Designing a nanobody against an HMA domain

The target is an HMA (heavy-metal-associated) domain-containing protein from Actinomycetes.

Target sequence: MAEQTFSVDGLRCAGCVETVTNALTALQRVNSVAVDLDADGPSTVRISADVELTREQVQAALSGSGDFSVVGQG

The binder is a nanobody, numbered sequentially along its chain.

Starting sequence: QVQLVESGGGSVQAGGSLRLSCAASGVTDSYFSNGWFRQAPGKQREFVAAIFFISGRIYYADSVKGRFTITRDNAKNTMYLQMDSLKPEDTAVYYCNANLRDYDGRIYAYWGQGTQVTVSS

Structure prediction before any mutation:
Amino acid sequence: MAEQTFSVDGLRCAGCVETVTNALTALQRVNSVAVDLDADGPSTVRISADVELTREQVQAALSGSGDFSVVGQG
Amino acid sequence: QVQLVESGGGSVQAGGSLRLSCAASGVTDSYFSNGWFRQAPGKQREFVAAIFFISGRIYYADSVKGRFTITRDNAKNTMYLQMDSLKPEDTAVYYCNANLRDYDGRIYAYWGQGTQVTVSS
């Protein structure tokens, strides 16, 4: 399994981290998630999964949970 | 090893009630969240309800608000989903989910094997 890193804009508080984490752990084949919250800019989201996730898959999962935008990978 | 075992599923007529249980064993890390998801045939797994332990907040999907209630017995490490006013569209396999926080702050997802709920019209 490989870890992927995404930059996600829109995370401003602990409640956002909770909903983002809940949405991402629910994606198929996702084993774990780590969020490094940055209230002043994009937050770093690290995802461990058994399959490679696309930026589009991550964005779709987050869009159901609020105004969150994937703005980068890596 | 973490194990989640769902129970309480079954068949019921529309308007009826069911209560699901999820017993957790082997939990040594802290809970981040504990919740329920469901999956109907040919559909993506969808969120139903969750308890978040840092904020203490409980969230429900709009489709179940006012009909479903999530609770937890901390002493028994068991989570429940009370499902009232059931509709045929609630028919799905219901999965228990526990998201546990490791000492490094990473959140690991654990899932039960699911329990079938069938609601007849």
């Amino acid at each position: 399994m490989a870890e992927q890193t995404f930059s996600v804009d829109g995370l401003r508080c602990a409640g956002c981290v909770e909903t983002v984490t809940n949405a991402l752990t629910a994606l198929q084949r996702v084993n774990s998630v780590a969020v490094d919250l940055d209230a002043d800019g994009p937050s770093t989201v690290r995802i461990s999964a058994d399959v490679e996730l696309t930026r589009e898959q991550v964005q779709a999962a987050l869009s159901g949970s609020g105004d969150f935008s994937v703005v980068g990978q890596g | 090893q973490v194990q989640l075992v769902e129970s309480g599923g079954g068949s019921v007529q529309a308007g009826g009630s069911l209560r699901l249980s999820c017993a957790a064993s082997g939990v040594t890390d802290s809970y981040f969240s504990n919740g329920w998801f469901r999956q109907a045939p040919g559909k993506q797994r969808e969120f139903v309800a969750a308890i978040f332990f840092i904020s203490g907040r409980i969230y429900y999907a709009d489709s179940v608000k006012g009909r479903f209630t999530i609770t937890r017995d901390n002493a028994k490490n068991t989570m429940y989903l009370q499902m009232d006013s059931l509709k045929p569209e609630d028919t799905a396999v219901y999965y228990c989910n526990a998201n546990l926080r490791d000492y490094d702050g990473r959140i690991y997802a654990y899932w039960g094997q699911g329990t079938q709920v069938t609601v007849s019209s």

The site spans a target helix, from A14 to A26, and neighboring strands, including N31 to A34. The binder's CDR1 and CDR2 loops meet the helix, CDR3 bridges helix and strand, and framework residues sit around the helix's end. Nothing here was made or tested; all structures and binding effects are predictions. Every change is a binder substitution applied to the current lead, initially the starting design.

Problem: Is N99L, in CDR3, predicted to improve binding?

Solution: Yes, an improvement. N99 hydrogen-bonds to target T25 and rests against it. Leucine gives up the bond but touches both T21 and T25. Threonines carry methyl groups as well as hydroxyls, so this patch plausibly rewards nonpolar contact. This design becomes the current lead.

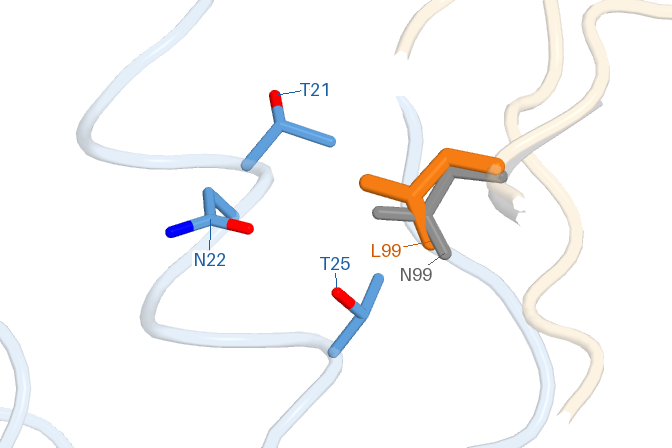
N99L near target T21, N22 and T25, with the old side chain gray, the new one orange and target residues blue. Each close-up shows one of several predicted models, with close polar atoms joined by dashes; only those that persist from model to model count as bonds in the text.

Problem: How does Y59E, in CDR2, change predicted affinity?

Solution: It probably raises it. Y59 lies against target T19, whereas glutamate makes no lasting target contact. However, binder R57 now forms a salt bridge with target E18 and hydrogen-bonds to T19 and the G15 backbone. The benefit may be indirect, with E59 helping to position the arginine. Y59E joins N99L in the current lead.

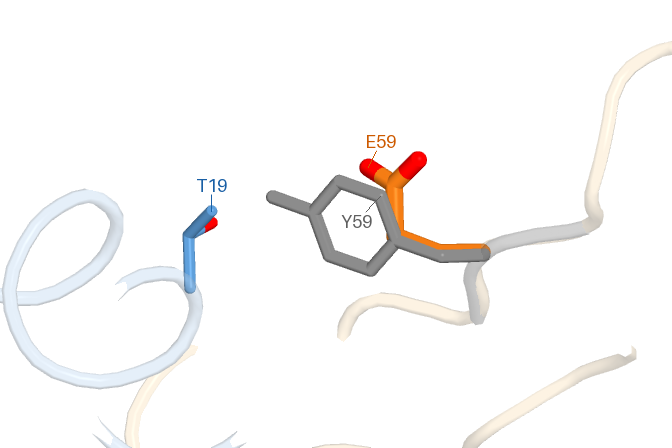
Y59E beside target T19.

Problem: Does L99F+Y108R+A109Q make the modelled association less stable?

Solution: Yes, much less stable. In the current lead, these CDR3 residues touch target T21, T25, N31 and S32. The variant has no reliable pose, so its contacts are unknown and no single change can be blamed. The changes are dropped.

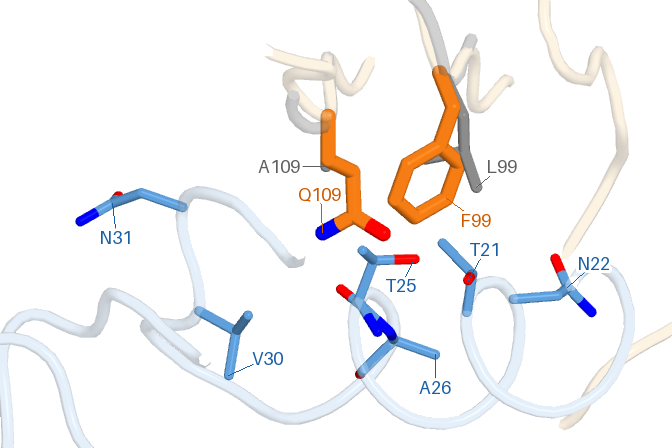
L99F and A109Q laid onto the earlier pose, near target T21, T25 and N31.

Problem: Should you expect I107L, in CDR3, to boost binding?

Solution: No, expect a steep decline. Leucine keeps isoleucine's contact with target T21 and its backbone hydrogen bond to V33. Elsewhere, binder R57 loses its bond to G15, A109 leaves T25 and W111 leaves A26. Moving the side chain's branch point may disturb how the whole binder sits. I107 stays.

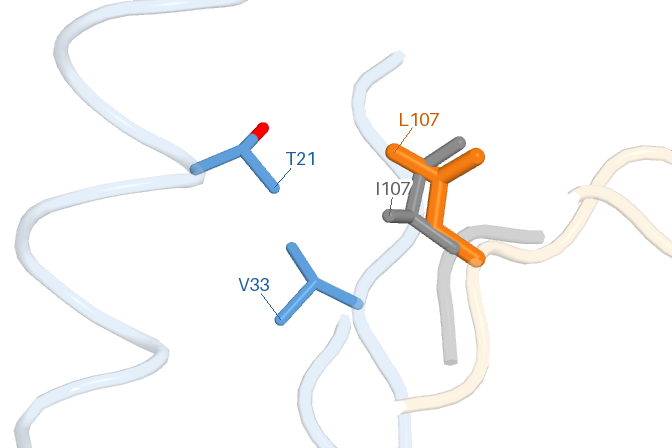
I107L beside target T21 and V33.

Problem: True or false: L99Y would boost predicted affinity.

Solution: False; it falls sharply. Leucine nestles against target T21 and T25, while tyrosine yields no dependable pose. A large, rigid ring may fit poorly against the helix here. L99 stays.

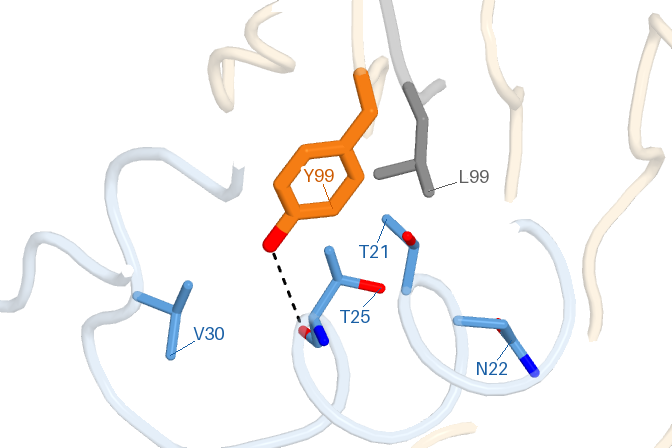
L99Y near target T21, N22, T25 and V30.

Problem: Does F52Y+R57S+L99T represent an improvement in predicted binding?

Solution: No, a large regression. In CDR2, Y52 keeps its contacts with target E18 and N22 and adds a hydrogen bond to N22. But S57 lacks arginine's polar network, and T99 only grazes T25. Binder F32 also loses target V17, and A109 its backbone bond to N31. These losses probably outweigh the added bond, and the design is set aside.

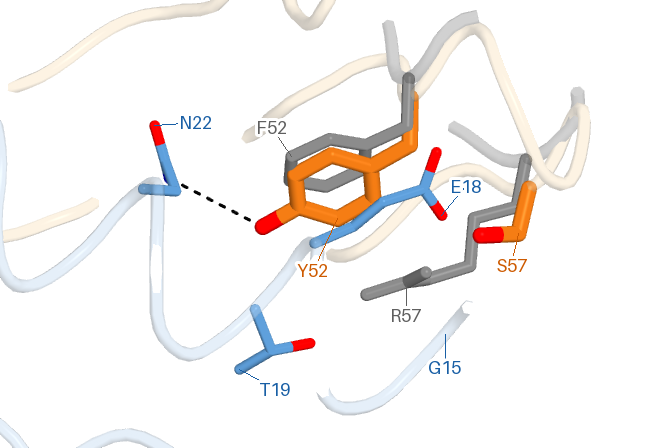
F52Y and R57S near target G15, E18, T19 and N22.

Problem: How does F53H+R106Q+A109Y change expected affinity?

Solution: It probably lowers it greatly. F53, in CDR2, only brushes target E18, but R106, in CDR3, salt-bridges E3, hydrogen-bonds to S32 and lies against A34. Glutamine cannot supply that charge, and tyrosine may crowd position 109. With no trustworthy pose for the variant, these remain guesses. None is kept.

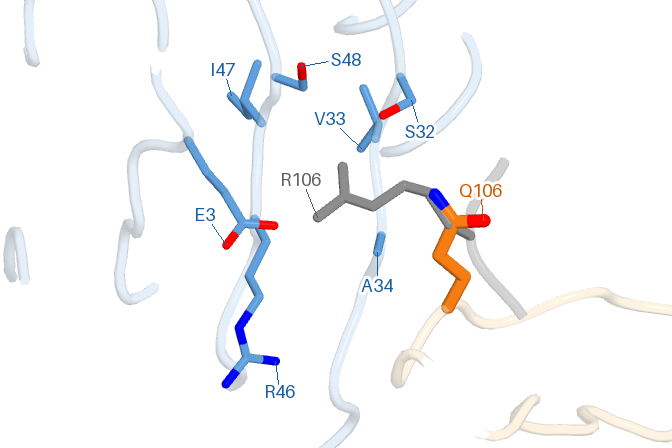
R106Q near target E3, S32, A34 and R46.

Problem: Does S30D, in CDR1, make the modelled association less stable?

Solution: No, stability is about the same. Neither serine nor aspartate holds a contact with the target, so the new charge probably faces solvent. The current lead is unchanged.

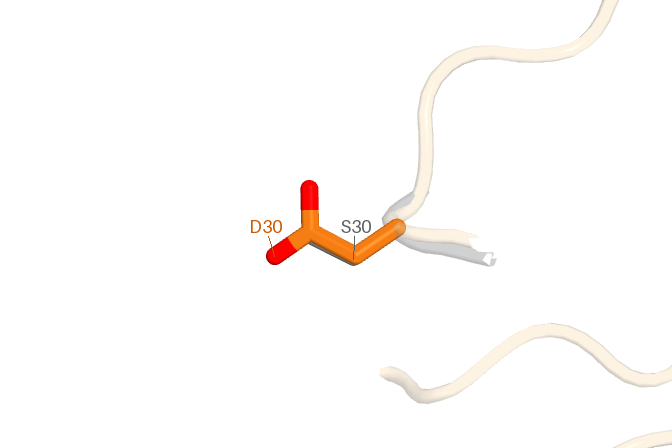
S30D, with no target residue close enough to draw.

Problem: Should you expect F32N+I54N+R57N to boost binding?

Solution: No, expect a large decline. F32, in CDR1, covers target V17, E18 and T21, whereas asparagine scarcely reaches E18. N54, in CDR2, keeps the backbone bond to E18 and leans on that residue, but N57 lets go of the target and binder W111 loses A26. Removing the ring and the arginine together is a likely cause. The design is discarded.

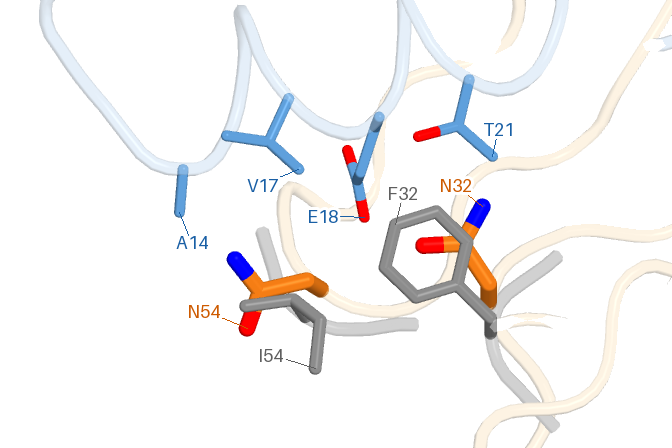
F32N and I54N near target A14, V17, E18 and T21.

Problem: True or false: I54L would boost predicted affinity.

Solution: False; it stays about level. Leucine adds contact with target A14 and E18 and preserves the hydrogen bond to E18. That bond uses the binder's backbone, which may explain why the swap is tolerated. Extra contact does not guarantee a gain, and I54L is not adopted.

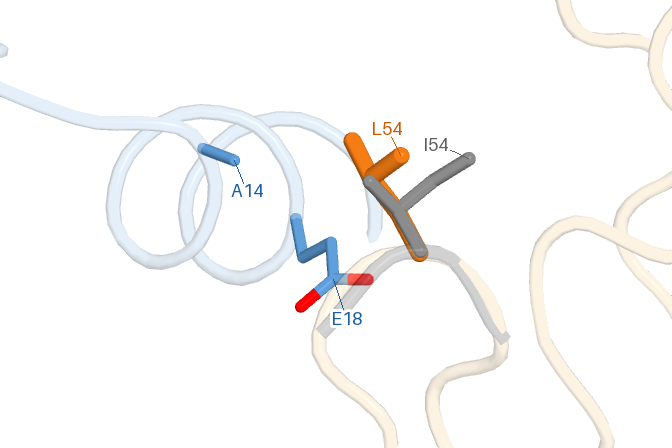
I54L beside target A14 and E18.

Problem: Is A109T predicted to improve binding?

Solution: No, it is a large regression. Like alanine, threonine touches target T25 and bonds through its backbone to N31. Binder W111, however, loses A26. The branched side chain may nudge the adjoining framework, though the contacts hardly explain so large a drop. A109 stays.

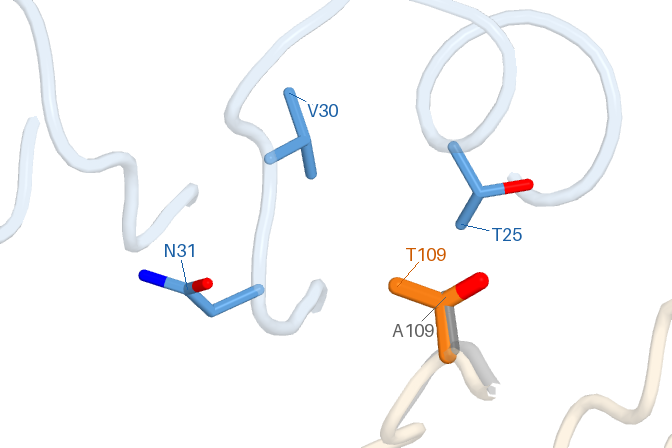
A109T near target T25, V30 and N31.

Problem: How does N34H+I54R+L99N change predicted affinity?

Solution: It probably lowers it. Position 34, in CDR1, stays clear of the target. R54 loses the backbone bond to target E18 and barely reaches it, despite their opposite charges. N99 regains its bond to T25 but gives up T21, and binder F32 loses V17. The result agrees with the earlier preference for leucine at 99, without isolating it. Nothing carries forward.

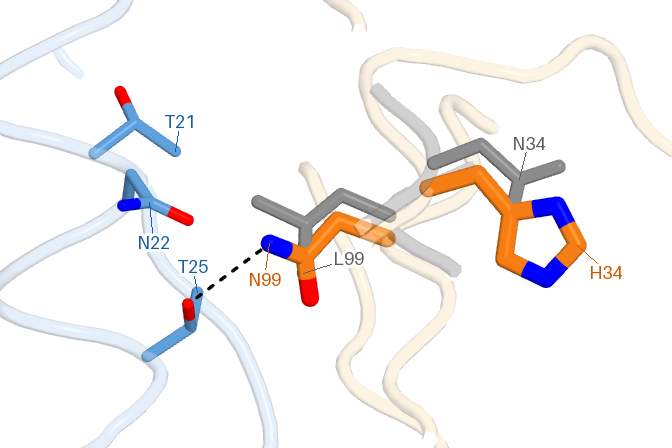
L99N and N34H near target T21, N22 and T25.

Problem: Does I54K+R106L+I107M make the modelled association less stable?

Solution: Yes, far less stable, and no credible pose emerges. Leucine cannot replace R106's salt bridge to target E3 or its hydrogen bond to S32, and methionine reshapes the side chain facing T21. Either could matter, as could lysine near E18. The current lead stands.

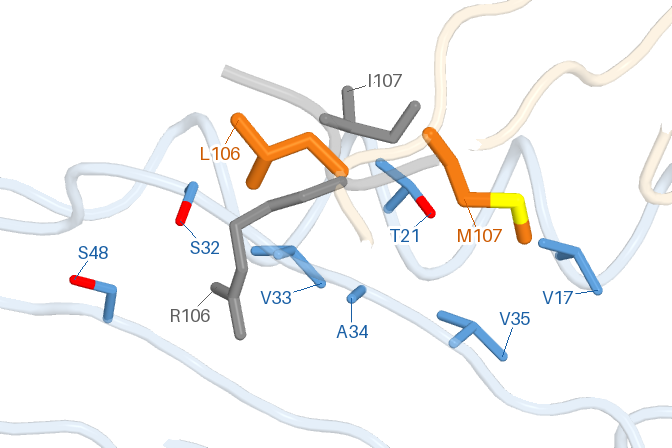
R106L and I107M near target T21, S32, V33 and A34.

Problem: Should you expect I107H to boost binding?

Solution: No, expect a sharp decline. Histidine still touches target T21 and pairs backbones with V33, so the contacts do not explain it. Since leucine also fares badly, the site seems to favor isoleucine's particular shape. I107 is retained.

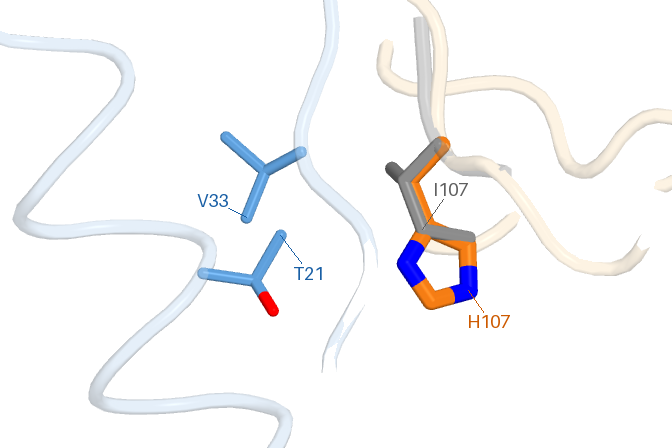
I107H beside target T21 and V33.

Problem: True or false: F52L+R57T+L99F would boost predicted affinity.

Solution: False; it drops a long way. L52 keeps target N22 but loses E18, T57 makes no stable contact, and F99 trades T21 for V30. The binder shifts, bringing its Q44 onto target Q28 and A109 against N31, while contacts with V17 and A26 and between A109 and T25 are lost. The new contacts apparently cannot make up for the weakened hold on the helix. The changes are dropped.

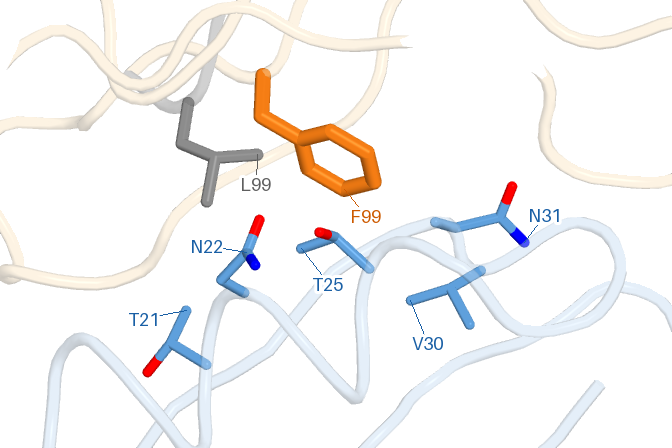
L99F near target T21, N22, T25, V30 and N31.

Problem: Does F32Y+I54V+A109P represent an improvement in predicted binding?

Solution: Yes, an improvement. Y32 gives up target V17, keeps E18 and T21, and adds a hydrogen bond to the E18 backbone. V54 retains its own backbone bond to E18 and now rests against it. P109 still touches T25 but, lacking an amide hydrogen, loses the bond to N31; its ring may stiffen CDR3 in return. Binder L99 also gains N22. No change can be credited alone, and all enter the current lead.

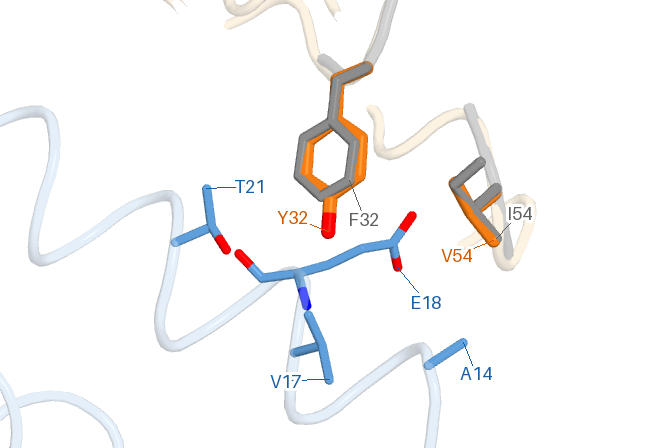
F32Y and I54V near target A14, V17, E18 and T21.

Problem: How does L99F alone change predicted affinity?

Solution: It probably lowers it. Phenylalanine keeps target N22 and T25 but exchanges T21 for A26. Binder Y32 and V54 lose their hydrogen bonds to E18, suggesting that the ring displaces the binder along the helix. As with tyrosine, an aromatic seems too bulky here. L99 stays.

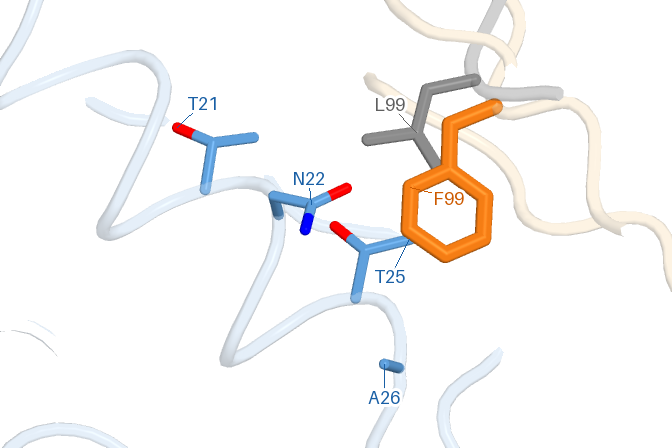
L99F near target T21, N22, T25 and A26.

The best design overall is F32Y+I54V+Y59E+N99L+A109P. It is predicted to bind far better than the start, with a confidently modelled interface.

Final sequence: QVQLVESGGGSVQAGGSLRLSCAASGVTDSYYSNGWFRQAPGKQREFVAAIFFVSGRIEYADSVKGRFTITRDNAKNTMYLQMDSLKPEDTAVYYCNALLRDYDGRIYPYWGQGTQVTVSS

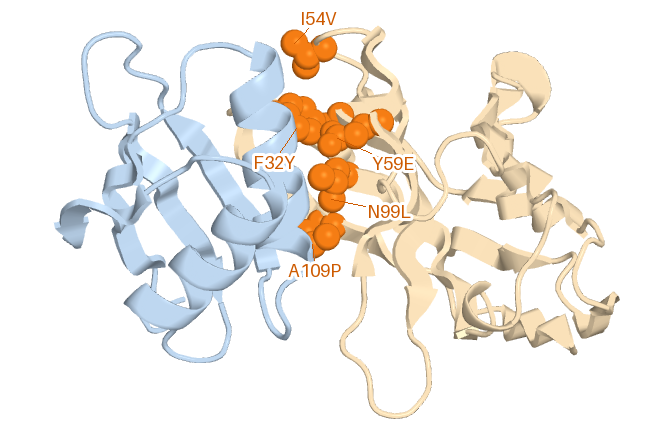
The final complex, with the target pale blue, the binder pale orange and side chains that differ from the start as orange spheres.

What does this target want? On the helix face formed by target T21, N22 and T25, the predictions favor medium-sized aliphatic side chains: leucine at binder position 99 and isoleucine at 107, whose backbone also pairs with target V33. Around target E18, they favor aromatic rings at binder 32 and 52, with hydrogen bonds from Y32, S55 and the backbone of an aliphatic residue at 54. Glutamate is preferred to tyrosine at 59, although the R57 contacts that arrive with it are not evident in the final model.

On the strands, the favored designs keep binder R106 against target E3 and S32, and Y108 against S32. Binder F37, R45 and W111 surround target A26, and alanine or proline at 109 sits against T25. The predictions argue against aromatics or asparagine at 99, leucine or histidine at 107, and threonine at 109. Designs replacing R57 or R106 also fare poorly, though always alongside other changes.